Designing a minibinder against a Bowmanella TonB C-terminal domain-containing protein

The starting design was a 74-residue minibinder for a TonB C-terminal domain-containing protein from Bowmanella. All structures and binding changes described here came from computation, and none was measured.

Target sequence: MRAVLLCALMGLSACQSTTELAPEQDNGLPYLDLTAEQSLKPESPYWQISKHTYPSYPVSAAKDGLSGCVKLAFGINTQGQPEGYKVVASYPPGVFDQKAAQALSQWRWGPGANNSQRQPVFTQTQLDFMVEGAKNLAEAEENCGYQHNRRF

Starting binder: QHLAYISREILELLREQSDYIAELYLNFKSAYMNNGGEKARRAMRRFMEKMSPSEREDLERLMRLFEREFYRRQ

Structure prediction before any mutation:
């Protein structure tokens, strides 16, 4: 049983000191945990992205010349919507988390080729933040594993 | 790929701006990428009408530079 910490002062505010992933089931279907795998591939038999939004860059990180990344674990519910999230890793710590979560909240998926029952899943993905000439470039590359050669 | 990217040229200009202008630019870029350039520019007009001529020129320079980079990458 996972514990959920509730803040009682101002209602259910952002007290997220426990696992914030989606509940154990949605619409009577238990979530299938795919978080041991990399992010879902475009041809995934479960879910295929249908709406992708780009994250916005935090102003202070941009001006400070900081590059980084956030790895999020999250649920895709039976409606193809994101359900909960947990920061699995981020670099620099805390800098990009909010912008990454904001982008994720707007993503949508359609069912994959063999997912007519709309099996909800837990999965993970990484969102990257790059500024050219970052003062932390070497460390960001080490922590984030930027593998896309077109960026530079 | 899930990437937010800022070029060196834009970064140099962005560092010269107040946080207000920088935030407006970053919001414009996000809206442009997600909803298209016509909608993004339309949403910016009410902010640009209220700013000084100098601020408006600076923001417009950033937006035009982004648009040039965007089309170059198409």
């Amino acid at each position: 049983m996972r514990a959920v910490l509730l803040c009682a002062l101002m209602g259910l505010s952002a007290c997220q000191s426990t696992t914030e992933l989606a509940p154990e089931q949605d619409n009577g279907l238990p979530y299938l945990d795919l978080t041991a795998e990399q992010s879902l591939k475009p041809e995934s038999p479960y879910w295929q992205i249908s709406k992708h939004t780009y994250p916005s860059y935090p102003v202070s990180a941009a001006k400070d010349g900081l590059s980084g990344c956030v790895k999020l674990a999250f649920g895709i519910n039976t409606q193809g919507q994101p359900e909960g999230y947990k920061v699995v890793a981020s670099y620099p710590p805390g800098v990009f988390d909010q912008k990454a979560a904001q982008a994720l909240s707007q993503w949508r998926w359609g069912p994959g080729a063999n997912n007519s029952q709309r099996q909800p899943v837990f999965t993970q993905t990484q969102l990257d933040f790059m500024v050219e000439g970052a003062k932390n470039l070497a460390e960001a590359e080490e922590n984030c594993g930027y593998q896309h050669n077109r960026r530079f | 790929q899930h990437l937010a990217y800022i070029s060196r040229e834009i970064l140099e200009l962005l560092r010269e701006q107040s946080d207000y202008i920088a935030e407006l630019y970053l919001n414009f870029k996000s809206a442009y990428m997600n909803n298209g350039g016509e909608k993004a520019r339309r949403a910016m007009r009410r902010f640009m009408e209220k700013m000084s001529p100098s601020e408006r020129e600076d923001l417009e320079r950033l937006m035009r530079l982004f648009e040039r980079e965007f089309y170059r990458r198409q």

The binder's N-terminal strand paired with the target's strand, with backbone hydrogen bonds running from binder H2, A4 and I6 to target D128, M130 and E132. Binder A4 and I6 faced target Y57, while L3 and Y5 lay over target M130. The binder's first two helices continued the interface, meeting target K63, V59 and the loop from T53 to Y57. Each trial was compared with the baseline, the best design up to that point.

Trial 1. Changing A to E at position 4 and I to V at position 6 was predicted to destabilize the complex. Both strand residues kept their partners, so the contacts offered no clear cause. Possibly a charge suited the nonpolar surface of target P55, Y57 and F129 poorly, or valine filled less space.

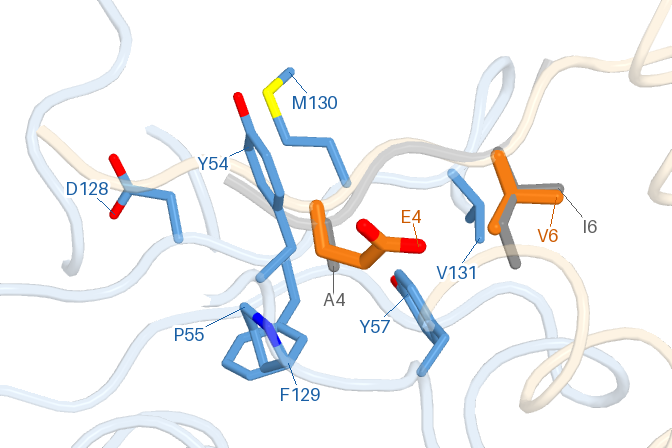
A to E at position 4 and I to V at position 6 near target P55, Y57, F129 and V131, with old side chains gray, new ones orange and target residues blue. Here and below, any dashes link polar atoms that lie close in one sampled model; the discussion ignores those that don't recur across predictions.

Trial 2. L to W at position 3, with R to N at position 8, was predicted to be tolerated, with no real gain. Tryptophan lay on target D128 and M130 as leucine had. Position 8 bonded to target E132 through its backbone, which may explain why arginine's charge was dispensable.

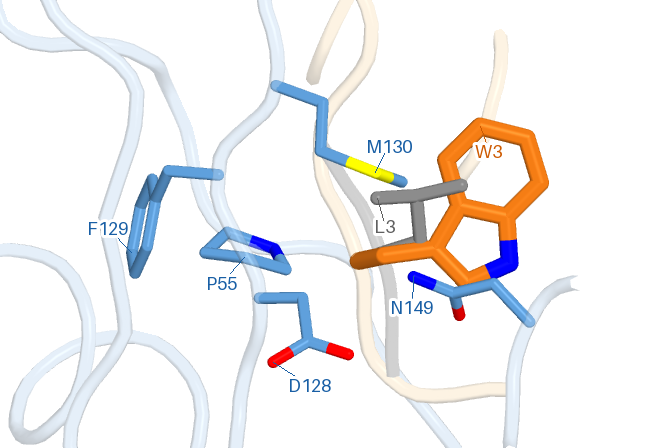
L to W at position 3, beside target D128 and M130.

Trial 3. The calculation disfavored A to N at position 4, S to Y at position 18 and E to L at position 23. Binder N4 bonded to the backbone of target P55 but lost F129 and the strand bond to D128, plausibly a poor exchange. Positions 18 and 23 kept their contacts.

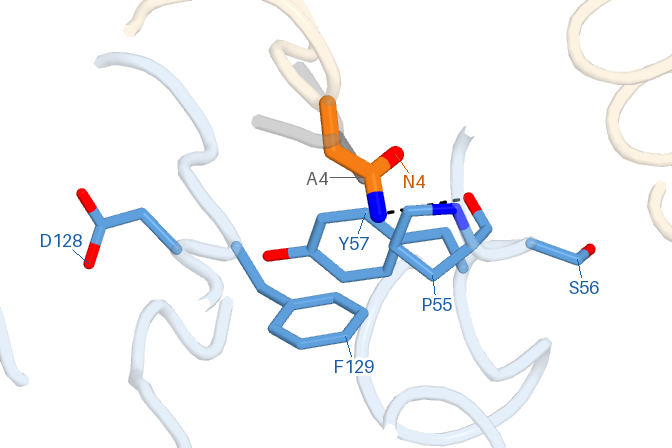
A to N at position 4, near target P55, Y57 and F129.

Trial 4. With Q to S at position 1, H to N at position 2 and R to P at position 8, predicted affinity was lower. Binder S1 left target H148, while N2 retained the hydrogen bonds to target H52 and T125. Proline, having no amide hydrogen, lost the backbone bond to target E132, a possible cause.

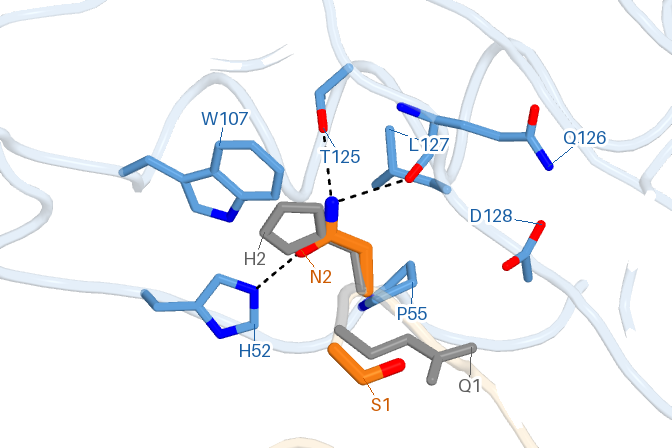
H to N at position 2 and Q to S at position 1, near target H52, W107 and T125.

Trial 5. L to N at position 3 and A to F at position 22 left predicted affinity about level. Binder N3 bonded to the backbone of target R150, and F22 settled against target V59, A62 and K63. Binder R15 and Q17 gave up contacts with that lysine, perhaps offsetting the gains.

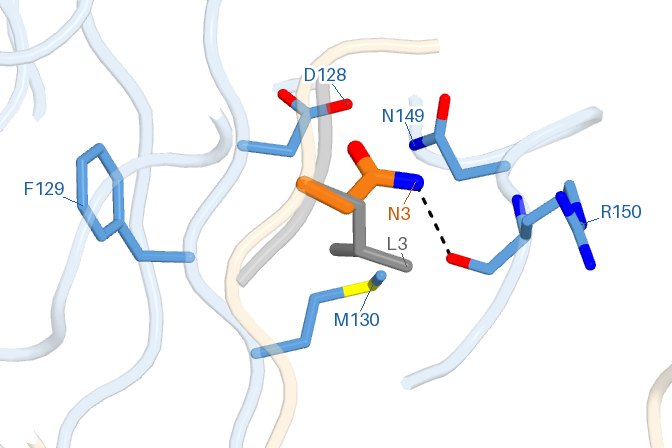
N in place of L at position 3, near target M130, N149 and R150.

Trial 6. Q to N at position 1 and I to Y at position 6 were predicted to be severely damaging. Binder N1 lost target H148. Tyrosine kept isoleucine's partners, but binder A4 lost target P55 and F129, suggesting that the larger ring displaced the strand.

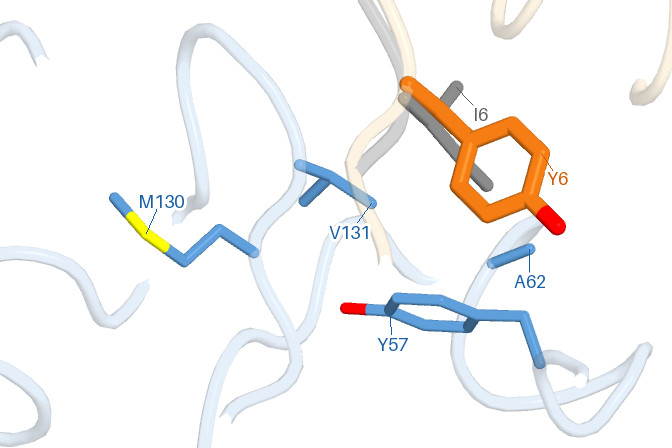
I to Y at position 6, beside target Y57 and V131.

Trial 7. H to N at position 2, with M to L at position 33, was predicted to stabilize the complex, and this became the baseline. Relative to histidine, asparagine packed less but added a hydrogen bond to the backbone of target Q126. Binder L33 kept target Y54 and also reached F152, both good partners for a nonpolar side chain. Neither change was tested alone, so the credit could not be divided.

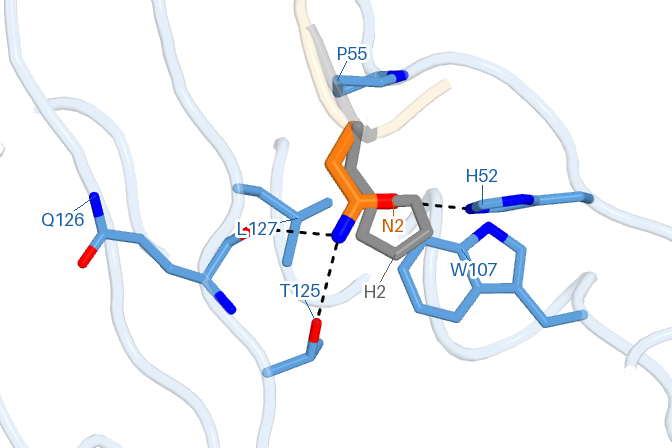
H to N at position 2, among target H52, W107, T125 and Q126.

Trial 8. After I to Y at position 6 and A to T at position 22, the binder was predicted to bind far more weakly. Binder Y6 still met target Y57 and V131, and T22 added target K63, but Q1 and L3 lost contacts. A second large drop with this tyrosine strengthened the suspicion of crowding.

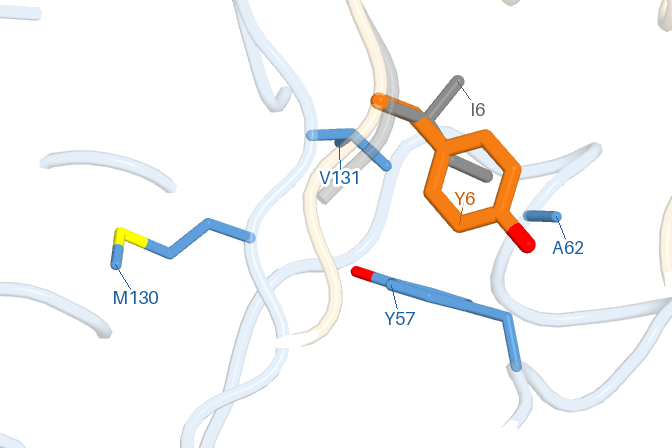
Y replacing I at position 6, near target Y57, A62 and V131.

Trial 9. The calculation strongly disfavored L to P at position 14 with A to M at position 22. No reliable bound arrangement emerged, so contacts could not be compared. Binder L14 had only grazed the target, and proline there may have disrupted the first helix.

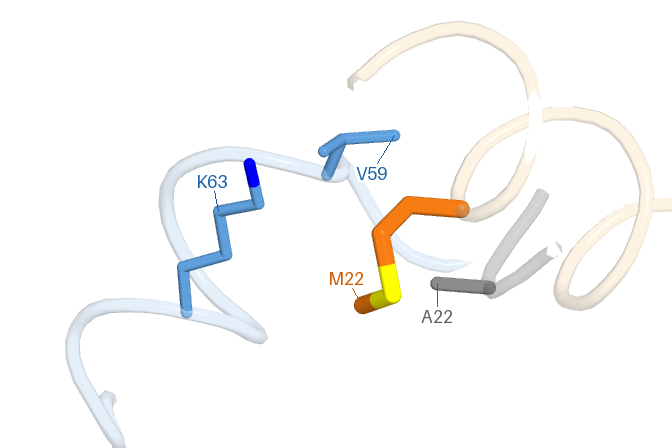
A to M at position 22, with target V59 and K63.

Trial 10. Predicted affinity was lower with N to H at position 34, F to P at position 70 and R to T at position 73. Position 34 moved its hydrogen bond from the backbone of target Y54 to that of H52. Positions 70 and 73 released target F152 and R151, so losing hold of the target's tail may have contributed.

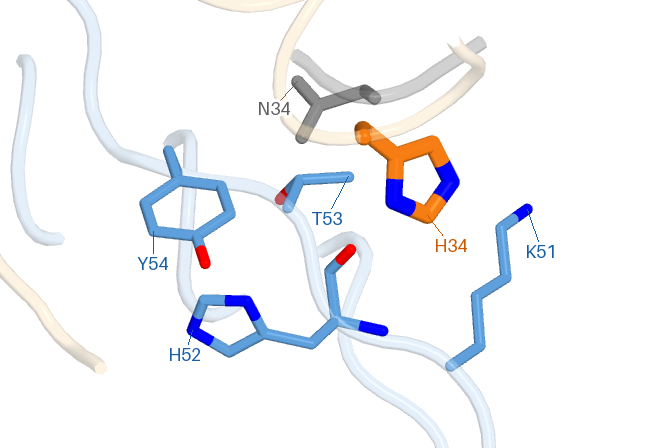
N to H at position 34, beside target H52, T53 and Y54.

Trial 11. A to E at position 4, Y to F at position 5 and E to R at position 23 were predicted to destabilize the complex. Without the hydroxyl, binder F5 lost the hydrogen bond to target E132, and it also left R151. Binder E4 again brought charge to a nonpolar site, while position 23 stayed on target V59.

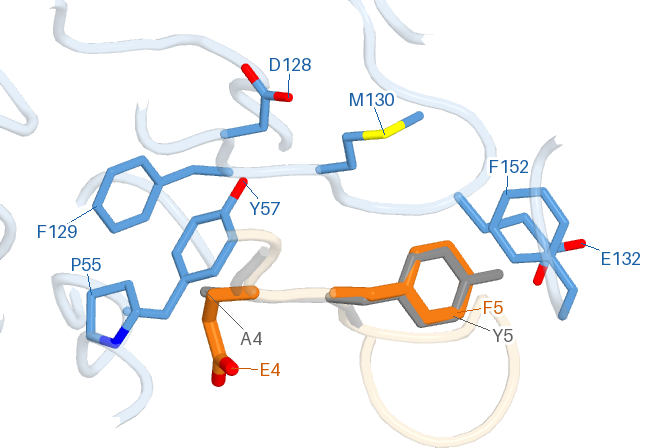
A to E at position 4 and Y to F at position 5, near target Y57, F129, E132 and F152.

Trial 12. R to K at position 8, L to V at position 26 and N to S at position 34 were predicted to be advantageous, and all were carried forward. Positions 8 and 34 kept their contacts. Position 26 traded packing on target Y57 and V59 for a backbone bond to target S56, which binder N27 now also bonded. Smaller side chains may have let the second helix sit closer to this loop.

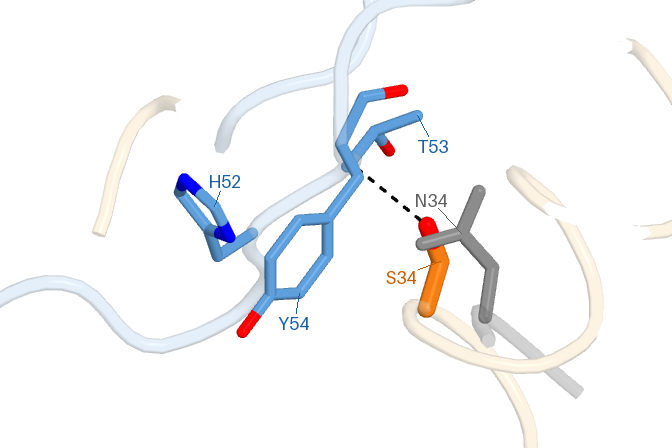
N to S at position 34, beside target T53 and Y54.

Trial 13. Y to W at position 5, I to F at position 6 and A to P at position 22 gave much lower predicted affinity. Binder W5 lost target E132, R151 and F152, and only brushed M130. Binder F6 additionally reached target A62 but may have crowded its site, and proline could have strained the second helix.

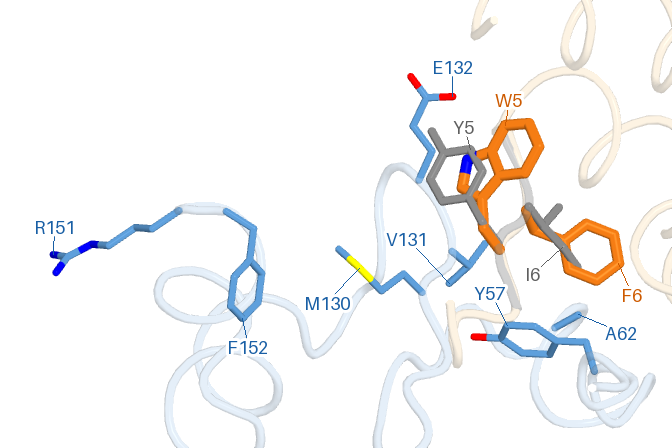
I to F at position 6 and Y to W at position 5, near target Y57, M130, V131 and E132.

Trial 14. A to R at position 4, Y to V at position 5 and S to L at position 34 were predicted to destabilize the complex greatly. Binder R4 lost its strand pairing and touched only target Y54, suggesting that it could not fit alanine's site. Binder V5 and L34 lost their hydrogen bonds to target E132 and Y54, respectively.

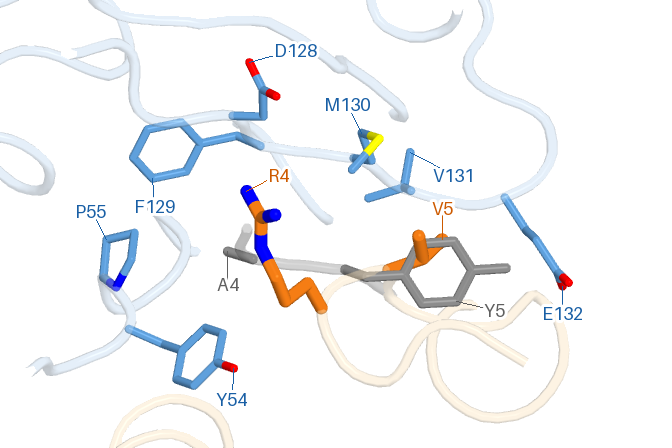
A to R at position 4 and Y to V at position 5, near target Y54, F129 and M130.

Trial 15. With R to F at position 15 and F to L at position 70, the binder was predicted to bind more weakly. Phenylalanine rested on target K63 but could not bond to its backbone as arginine had. Binder L70 made no lasting contact with target F152. Either loss could have mattered.

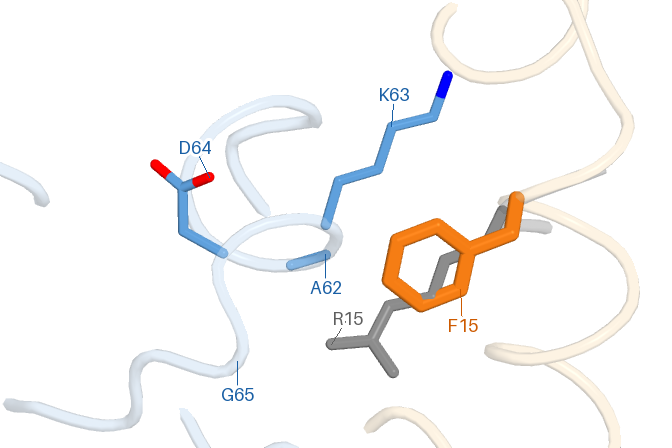
R to F at position 15, beside target K63 and D64.

Trial 16. L to I at position 14 and E to V at position 23 made little difference to predicted affinity, and the baseline stood. Binder I14 now packed against target K63. Position 23 kept target V59 but lost its salt bridge to K99, which thus appeared dispensable in this combination.

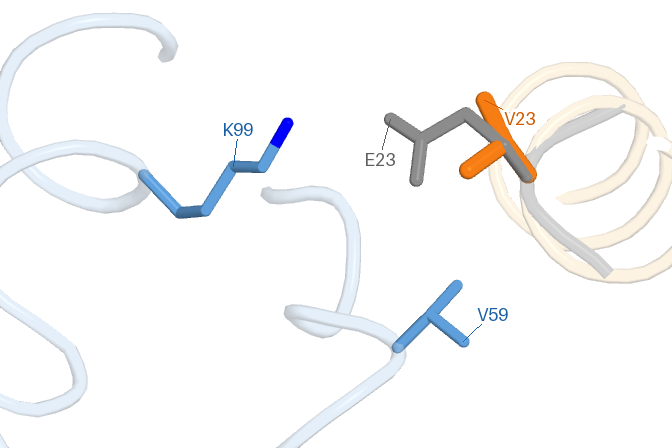
E to V at position 23, near target V59 and K99.

Trial 17. The calculation heavily disfavored A to E at position 4 with S to E at position 7. Binder E4 lost target P55 and F129. Binder E7 placed a negative charge close to target E132, and repulsion may explain why binder Y5 lost its hydrogen bond there.

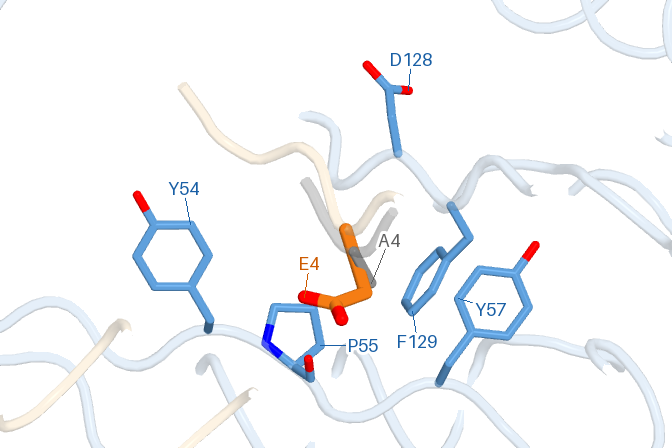
A to E at position 4, near target P55, Y57 and F129.

Trial 18. Y to V at position 5 and S to Q at position 18 were predicted to be damaging. Valine kept target F152 but lost M130, R151 and the bond to E132. Position 18 remained at the fringe of the interface, making the tyrosine's removal the likelier cause.

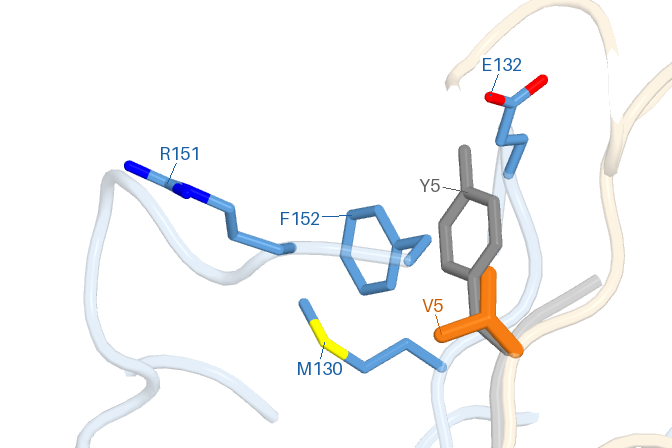
Y to V at position 5, near target M130, E132, R151 and F152.

The best design came from trial 12 and carried N2, K8, V26, L33 and S34. Its modelled interface was confident, and it was predicted to bind far more tightly than the start.

Final binder: QNLAYISKEILELLREQSDYIAELYVNFKSAYLSNGGEKARRAMRRFMEKMSPSEREDLERLMRLFEREFYRRQ

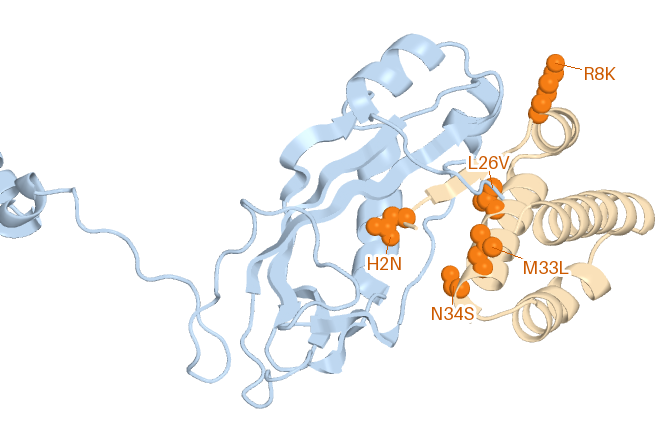
The final complex, with the target pale blue, the binder pale orange and side chains that differ from the start as orange spheres.

Because changes came in groups, the lessons for single positions remained inferences. The predictions favored a binder strand paired with target D128 to E132. Along it, they preferred a hydrogen-bonding side chain at position 2, small nonpolar alanine at 4, tyrosine at 5 to span target M130, E132 and F152, and isoleucine at 6 against target Y57 and V131. Position 3 was permissive.

In the binder's helices, the predictions favored arginine at 15 to bond to target K63, and compact residues at 26 and 34 along the target's T53 to Y57 loop. Leucine at 33 and phenylalanine at 70 supplied nonpolar packing on target F152. The features to avoid, according to the calculations, were larger polar or charged residues at 4, aromatic rings at 6, an acid at 7 beside target E132, and proline in the helices.